# Fitting a nanobody to a helical site on a Catenovulum nucleotidyltransferase domain

How does a binder cover a greasy patch while satisfying the charges around it? The target, a polymerase beta nucleotidyltransferase domain-containing protein from Catenovulum, presents a mostly helical site where nonpolar side chains lie among glutamates. Burying the former is generally favorable, but stripping water from the latter is costly unless polar partners replace it.

Target sequence, possibly one domain of the protein: MTQQTIQKIIQLASNNQEIEIVWLYGSRARNTARQHSDYDIAIAYKTFYSEKIKSTERIQEQQLNWQDELGYDIKLSLIDINQVPIYLAFSVIAEGKVIHSANEYRLIKEEQRIMNQYEFANKSAG

Starting nanobody (VHH): QVQLVESGGGLVQVGGSLRLSCVVSGSDFSSALVGWYRQAPGKRREMVADIFPSGSTKYAGSVKGRFTISRDNAKKTSYLQMNNVKPEDTGVYYCRLLLRGTYWGQGTQVTVSS

A model of the two together, with the target as the first chain:
Amino acid sequence: MTQQTIQKIIQLASNNQEIEIVWLYGSRARNTARQHSDYDIAIAYKTFYSEKIKSTERIQEQQLNWQDELGYDIKLSLIDINQVPIYLAFSVIAEGKVIHSANEYRLIKEEQRIMNQYEFANKSAG
Amino acid sequence: QVQLVESGGGLVQVGGSLRLSCVVSGSDFSSALVGWYRQAPGKRREMVADIFPSGSTKYAGSVKGRFTISRDNAKKTSYLQMNNVKPEDTGVYYCRLLLRGTYWGQGTQVTVSS
């Protein structure tokens, strides 16, 4: 059941102090999901790594661990909101739902960063 | 508690004009990104226009040059001026507020008739 899966995701996020914000986005946030649609999840982590490979490994490990906890009949897709193209990050905040927040200040900062980068990209593309 | 109330929808003839309003309460409106979206029957909801806190705007290609988004921070209101409307503009128009999460209004119906 979609609500049970989301509650489990919130619980998993709450048990990890490195996770500051979790968004649900995509078809499930828009209420257009089919039964087997992915759970599209974006994460804002507390710690920033200077090496991109470390950030990539973190989200990949997170996805494997959460997939095991949720079971194999749930299709999970995790992204690090700080490591995706700005158009995807903007769609997450503009149309997605915040399902977990451990730091309201960080939520404001991420929204402002993404909004500003999107605004700049829009002007540059003309 | 954040509330968004759209108004101004209705029936409009092809080539005509209509002005939608979105009144926001319970938020710091001046800091928010405000947008208008629309949904035609059987289609997914799509972006129509955004207006940033700076006053900058972005439009969907299908409405550029015909629609104008604006905001009045003193009245906590966003407007969507729809000019030279086409049948393709028919749908439910939603106001969206982005500030510490995303909030949607209930929608207002716009029907373009020939």

Numbering runs sequentially along each chain and follows no antibody scheme. Each candidate carries substitutions in the nanobody and is compared with the template, the best design so far. All structures and effects on binding come from a structure prediction model, so they are plausible estimates rather than measurements.

## 1. P53V/L99P

What happens when CDR2 loses a proline and CDR3 gains one?

Prediction: The candidate ranks far lower. In the template, P53 rests against target M115 and L99 grazes target E111, but the variant cannot be placed reliably. Proline restricts the backbone, so either substitution could reshape its loop.

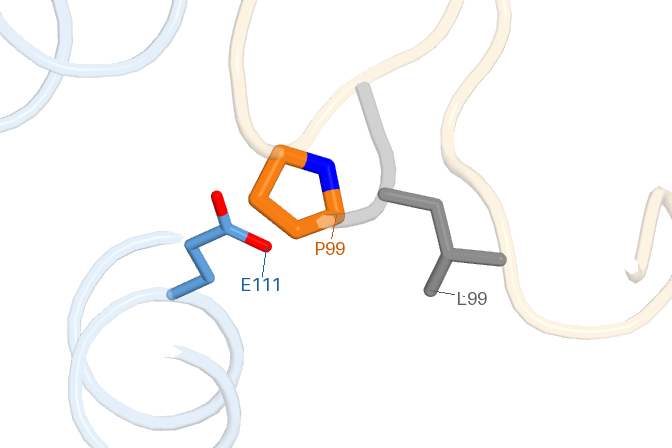
L99P overlaid on the earlier pose near target E111, with the old side chain gray, the new one orange and the target's residues blue. Dashes in these pictures mark polar contacts in a single prediction; some don't hold up in repeat predictions, and the text doesn't count them.

## 2. L33V/R100Y

How does a smaller CDR1 side chain fare alongside a tyrosine in CDR3?

Prediction: The calculation strongly disfavors the pair. Binder L33 normally meets target F90 and M115, while R100 lies against target I108 and hydrogen-bonds through its backbone to E111. No dependable complex emerges. Valine's shorter reach or arginine's lost charge might be responsible.

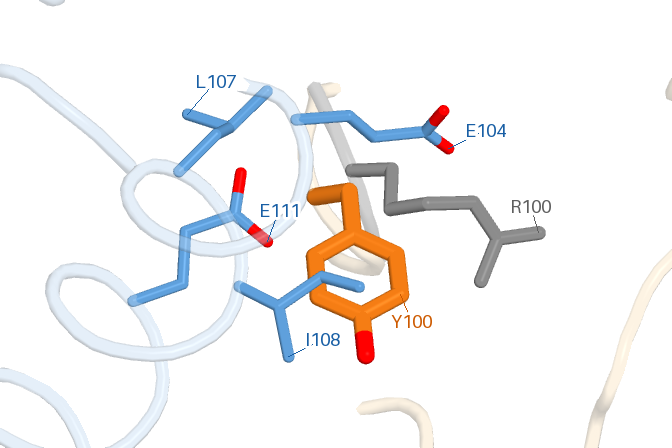
R100Y overlaid on the earlier pose, with target E104, L107, I108 and E111.

## 3. S31R

What does arginine do in place of a CDR1 serine?

Prediction: It ranks higher, and S31R enters the template. Serine has no consistent partner, whereas arginine reaches far enough to brush target I108 and Q112. Such light contact explains little, though a positive charge may suit this glutamate-rich surface.

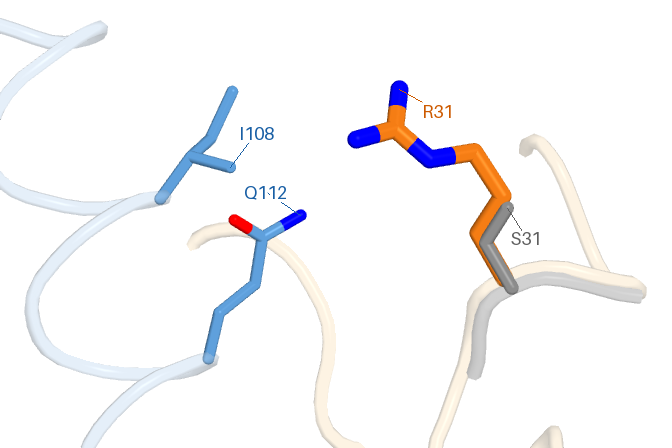
S31R beside target I108 and Q112.

## 4. L98G/L99M

What if adjacent CDR3 leucines become glycine and methionine?

Prediction: This is predicted to impair binding severely. Binder L98 sits against target I93 and E111, while L99 only skims E111. The variant has no convincing placement. Glycine probably leaves a gap and loosens the loop, although methionine's share is unknown.

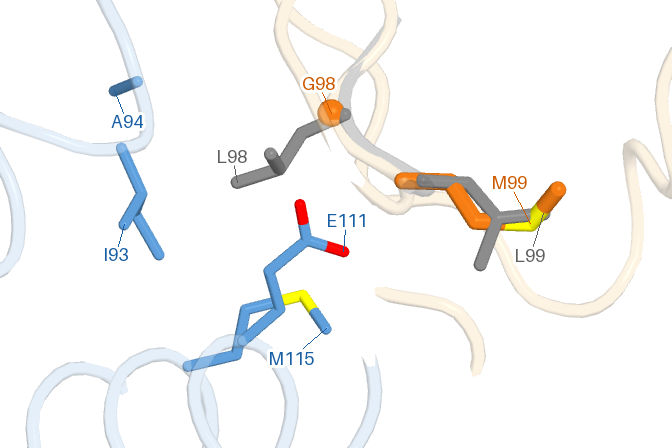
L98G/L99M overlaid on the earlier pose, with target I93, A94, E111 and M115.

## 5. S56T/L98F

How does added bulk in both CDR2 and CDR3 affect the design?

Prediction: It ranks far below the template. Binder S56 hydrogen-bonds to target E119 and K123, and L98 contacts target I93 and E111; after substitution, the docking is uncertain. Threonine retains a hydroxyl, while phenylalanine introduces a rigid ring that may not fit.

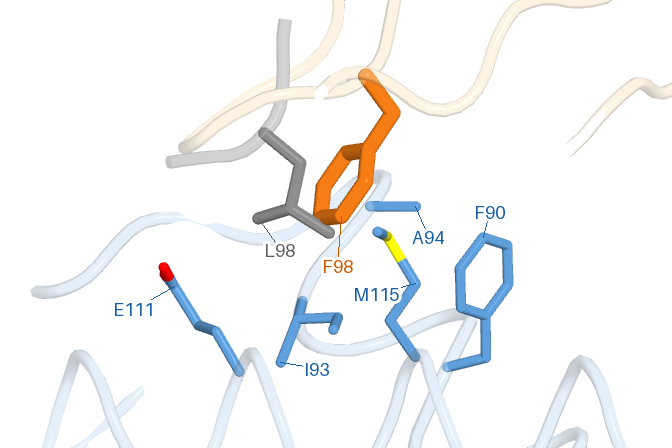
L98F among target F90, I93, A94, E111 and M115.

## 6. S56T

What does the CDR2 threonine do alone?

Prediction: The ranking is essentially unchanged, and the template keeps serine. Threonine preserves the hydrogen bond to target E119 but loses the one to K123. Nearby, binder K58 trades its bond to target N122 for one to the Y118 backbone and gains contact with E119. This tolerance points to L98F as the likely problem in candidate 5.

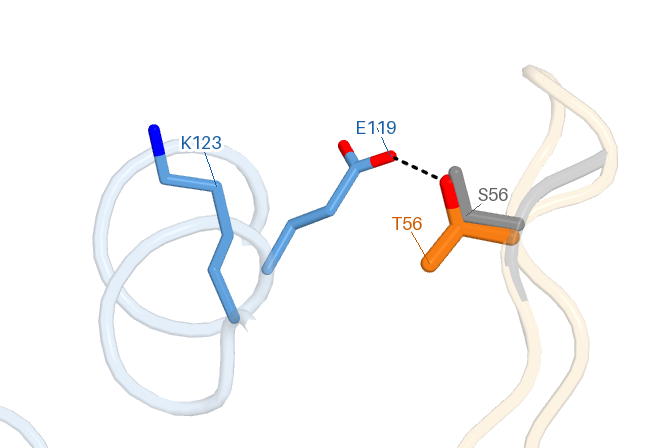
S56T with target E119 and K123.

## 7. L33R/S54N

What follows from a charge in CDR1 and an amide in CDR2?

Prediction: The combination is heavily disfavored by the calculation. The template's L33 covers target F90 and M115, and its S54 hydrogen-bonds to target E119. The candidate finds no trustworthy arrangement. Burying arginine against nonpolar groups is plausibly costly, and asparagine may also upset the hydrogen bond.

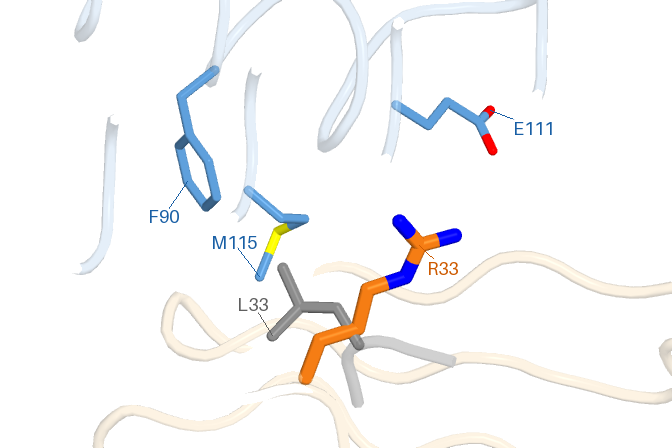
L33R near target F90, E111 and M115.

## 8. D50I/F52K

Suppose CDR2 exchanges an acid for isoleucine and a ring for lysine?

Prediction: A large loss of binding is predicted. Binder D50 only grazes target F90, but F52 spreads across target M115, Y118 and E119. The new contacts cannot be assigned confidently. Lysine could in principle pair with glutamate, yet it probably cannot replace the ring's broad surface.

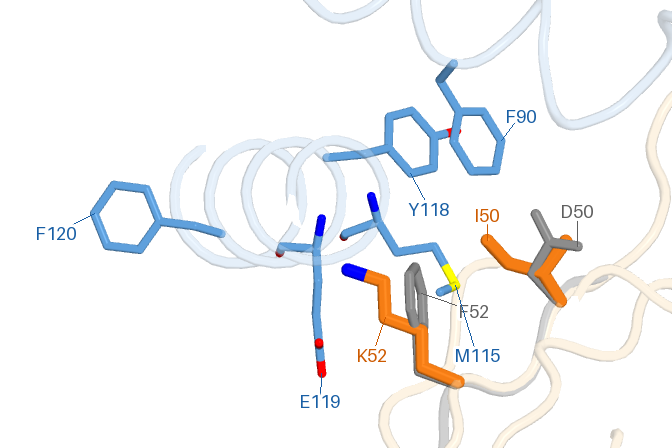
D50I/F52K overlaid on the earlier pose, with target F90, M115, Y118 and E119.

## 9. D50F/K58G

What comes of adding a ring and removing a lysine side chain in CDR2?

Prediction: The design ranks much lower. Binder D50 lies at the margin of target F90, while K58 leans on target Y118 and N122 and hydrogen-bonds to the latter. No clear binding mode remains. Crowding by phenylalanine and extra flexibility from glycine are both possible causes.

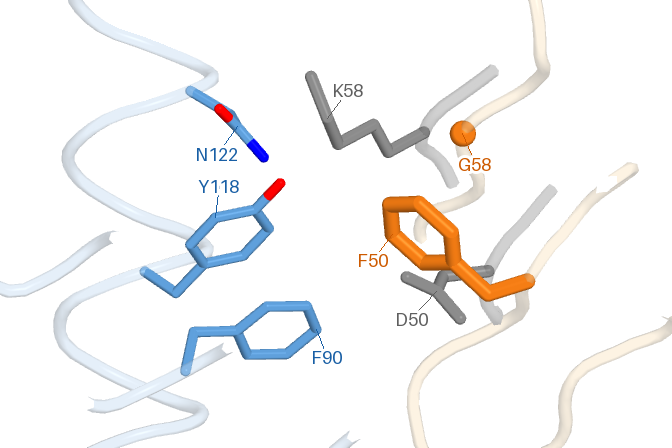
D50F/K58G with target F90, Y118 and N122.

## 10. L98I

Does moving a side-chain branch in CDR3 matter?

Prediction: The substitution is predicted to improve binding, and L98I joins S31R in the template. Isoleucine keeps leucine's contacts with target I93 and E111 and also reaches M115 in this model. Since the two residues share size and nonpolar character, the gain probably reflects shape.

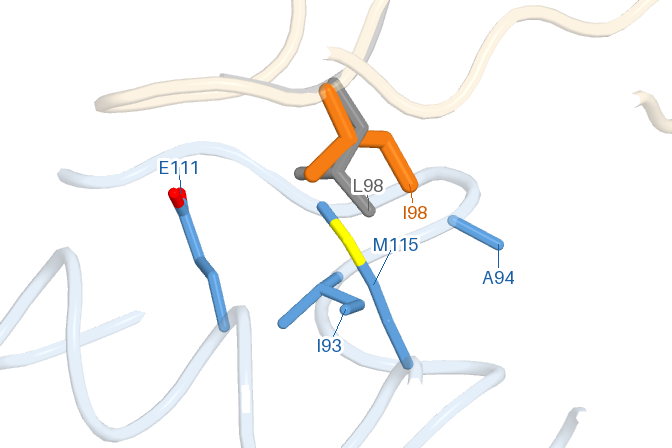
L98I among target I93, A94, E111 and M115.

## 11. L33I/G101Y

How does the same isomer swap fare in CDR1, paired with a CDR3 tyrosine?

Prediction: The calculation disfavors it by a wide margin. Binder L33 contacts target F90 and M115, and the G101 backbone hydrogen-bonds to target E111. The variant's position is unresolved. Tyrosine may obstruct the close approach that glycine allows, but isoleucine could also fit poorly.

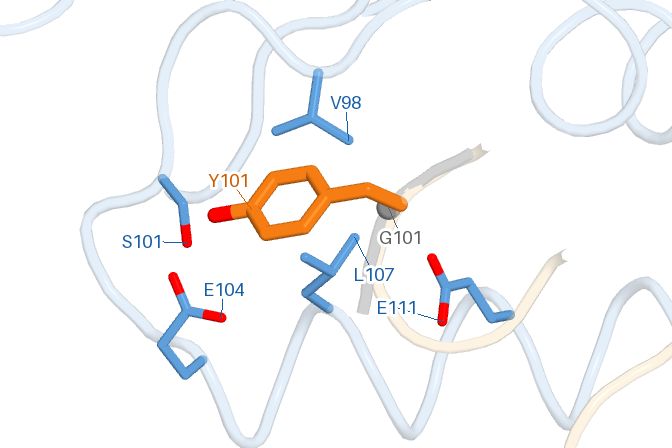
G101Y overlaid on the earlier pose, with target V98, S101, E104, L107 and E111.

## 12. F52L

What happens when leucine replaces the CDR2 phenylalanine?

Prediction: This single substitution ranks far lower. The template's ring lies against target Y118 and E119, and with leucine the model no longer settles on a complex. Nonpolar character alone seems insufficient. A need for a broad, flat side chain would also fit candidate 8.

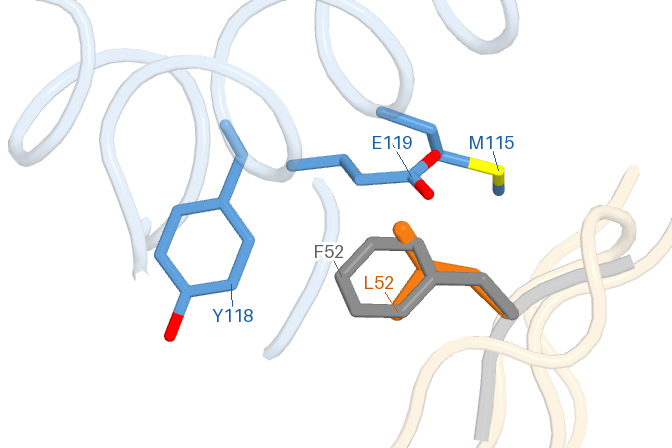
F52L beside target M115, Y118 and E119.

## 13. L33F

And the opposite exchange, leucine to phenylalanine, in CDR1?

Prediction: It is predicted to impair binding greatly. Both side chains touch target F90 and M115, so the contacts do not explain the drop. The space may suit leucine's particular shape, consistent with the earlier pairs containing valine, arginine or isoleucine here.

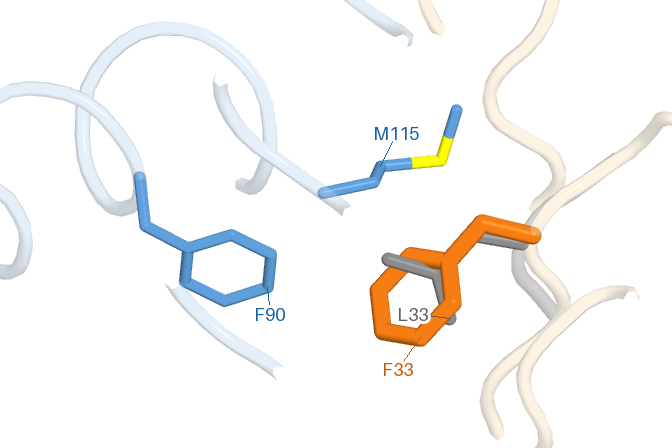
L33F against target F90 and M115.

## 14. K58N/L99H

What is the effect of asparagine in CDR2 with histidine in CDR3?

Prediction: The pair is favored by the calculation, and both substitutions pass into the template. Binder N58 only brushes target Y118 and N122, giving up lysine's closer packing and its hydrogen bond to N122. Binder H99 skims target E111 much as leucine does. These contacts offer no clear reason for the gain, and neither substitution can be credited alone.

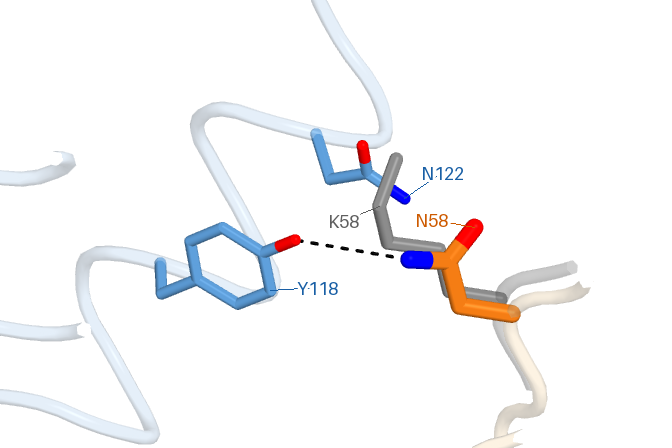
K58N near target Y118 and N122.

## 15. R96I

How does the design respond to isoleucine at the base of CDR3?

Prediction: It ranks much lower. Arginine's hydrogen bond to the backbone of target A94 gives way to nonpolar contact. Binder R45 also loses its salt bridge to target E95, and binder P53 leaves target M115. New packing by binder N58 and I98 apparently cannot compensate, suggesting that the polar links help seat the nanobody.

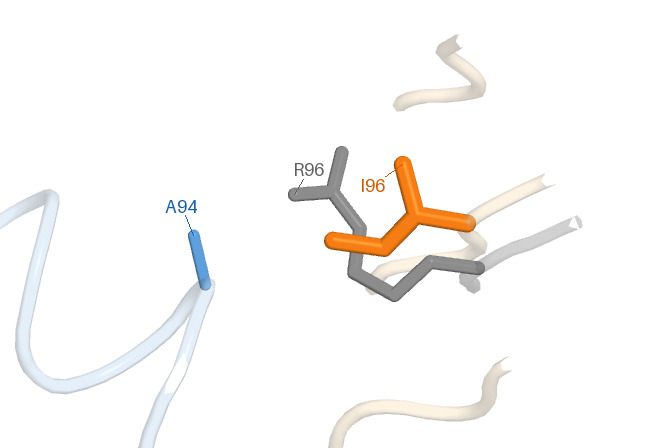
R96I beside target A94.

## 16. R100I

What about the same exchange farther along CDR3?

Prediction: The calculation strongly disfavors it. Isoleucine keeps the backbone hydrogen bond to target E111, but touches L107 instead of I108 and loses the salt bridge that arginine makes with E104 in this template. The nanobody shifts, separating its framework residues Y37 and R45 from target E95. Although binder I98 and H99 gain contacts, the lost charge pairs appear to matter more.

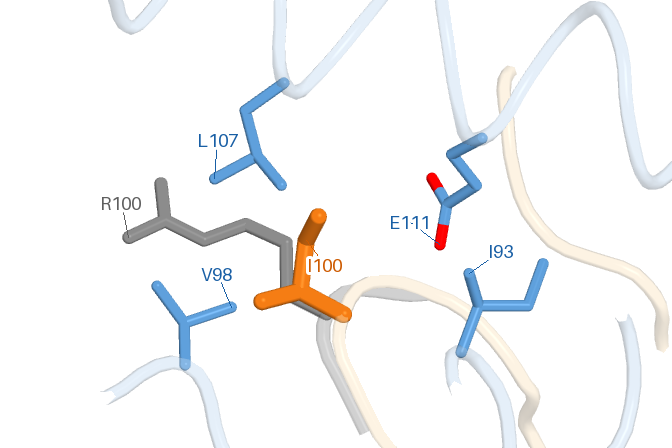
R100I with the old binder overlaid on the new pose, showing target I93, V98, L107 and E111.

## 17. L33Y/R100W

What do large aromatic residues do in CDR1 and CDR3 together?

Prediction: They are predicted to impair binding sharply. The template sets L33 against target F90 and M115, and R100 against target E104, I108 and E111. No reliable geometry is found for the candidate. Tyrosine may repeat the poor fit of L33F, and tryptophan cannot form a salt bridge, so both could contribute.

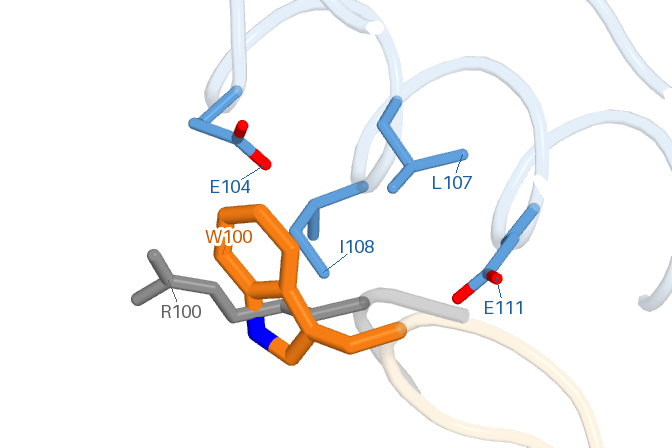
R100W with target E104, L107, I108 and E111.

## 18. P53V/S54W

What if neighboring CDR2 residues become valine and tryptophan?

Prediction: The candidate ranks far lower, leaving the template unchanged. Valine retains proline's contact with target M115, while tryptophan exchanges serine's hydrogen bond to target E119 for packing against Q112, M115 and N116. The binder moves, gaining CDR3 contacts but pulling its Y37 and R45 away from target E95. Bulk in one loop may thus disturb a distant part of the interface.

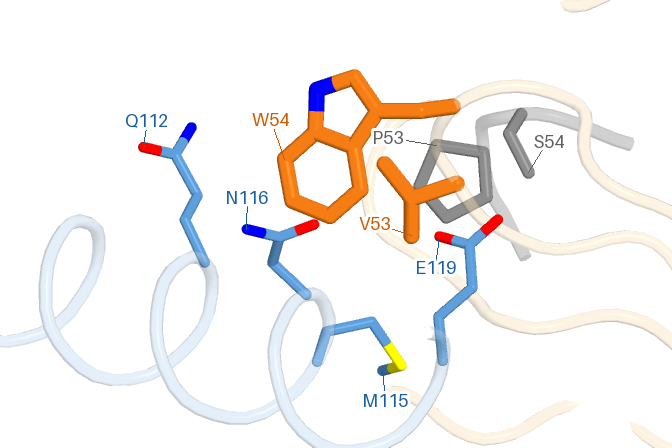
P53V/S54W with target Q112, M115, N116 and E119.

## The resulting design

The best design is candidate 14, which carries S31R/K58N/L98I/L99H. It ranks far above the starting nanobody, and its interface is predicted with confidence.

Final sequence: QVQLVESGGGLVQVGGSLRLSCVVSGSDFSRALVGWYRQAPGKRREMVADIFPSGSTNYAGSVKGRFTISRDNAKKTSYLQMNNVKPEDTGVYYCRLIHRGTYWGQGTQVTVSS

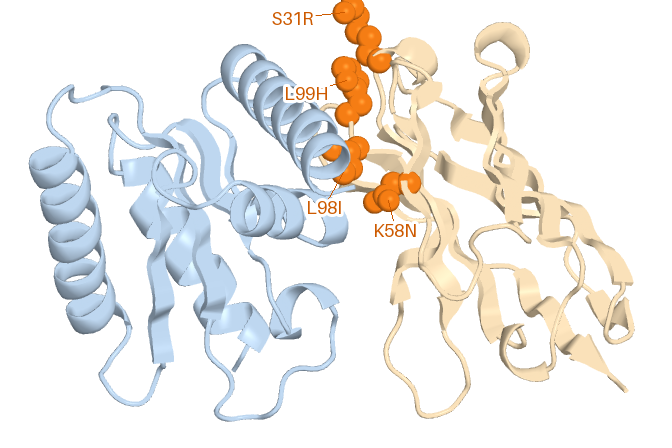
The whole final complex, with the target pale blue, the binder pale orange and side chains that differ from the start as orange spheres.

## What does this target want from a binder?

The predictions favor a closely fitted nonpolar center: binder L33 against target F90 and M115, an aromatic F52 across target M115, Y118 and E119, and I98 against target I93 and E111.

Around that center, they favor polar partners for the target's glutamates. Small hydroxyl side chains at binder positions 54 and 56 serve E119, binder R100 and R45 pair with E104 and E95 respectively, and the binder backbone at 100 and 101 meets E111. Binder R96 and T102 hydrogen-bond to the target backbone at A94 and I93. Positions with light contact in the favored designs offer room for change, as with arginine at 31 and the combination of N58 and H99.

The calculations argue against resizing the side chains at binder positions 33 and 98, removing the ring at 52, or making R96 or R100 nonpolar. Bulky residues at 50, 54 and 101 and proline at 99 are also suspect, though they appear only in pairs. Extra packing is not expected to help when it costs the surrounding salt bridges and hydrogen bonds.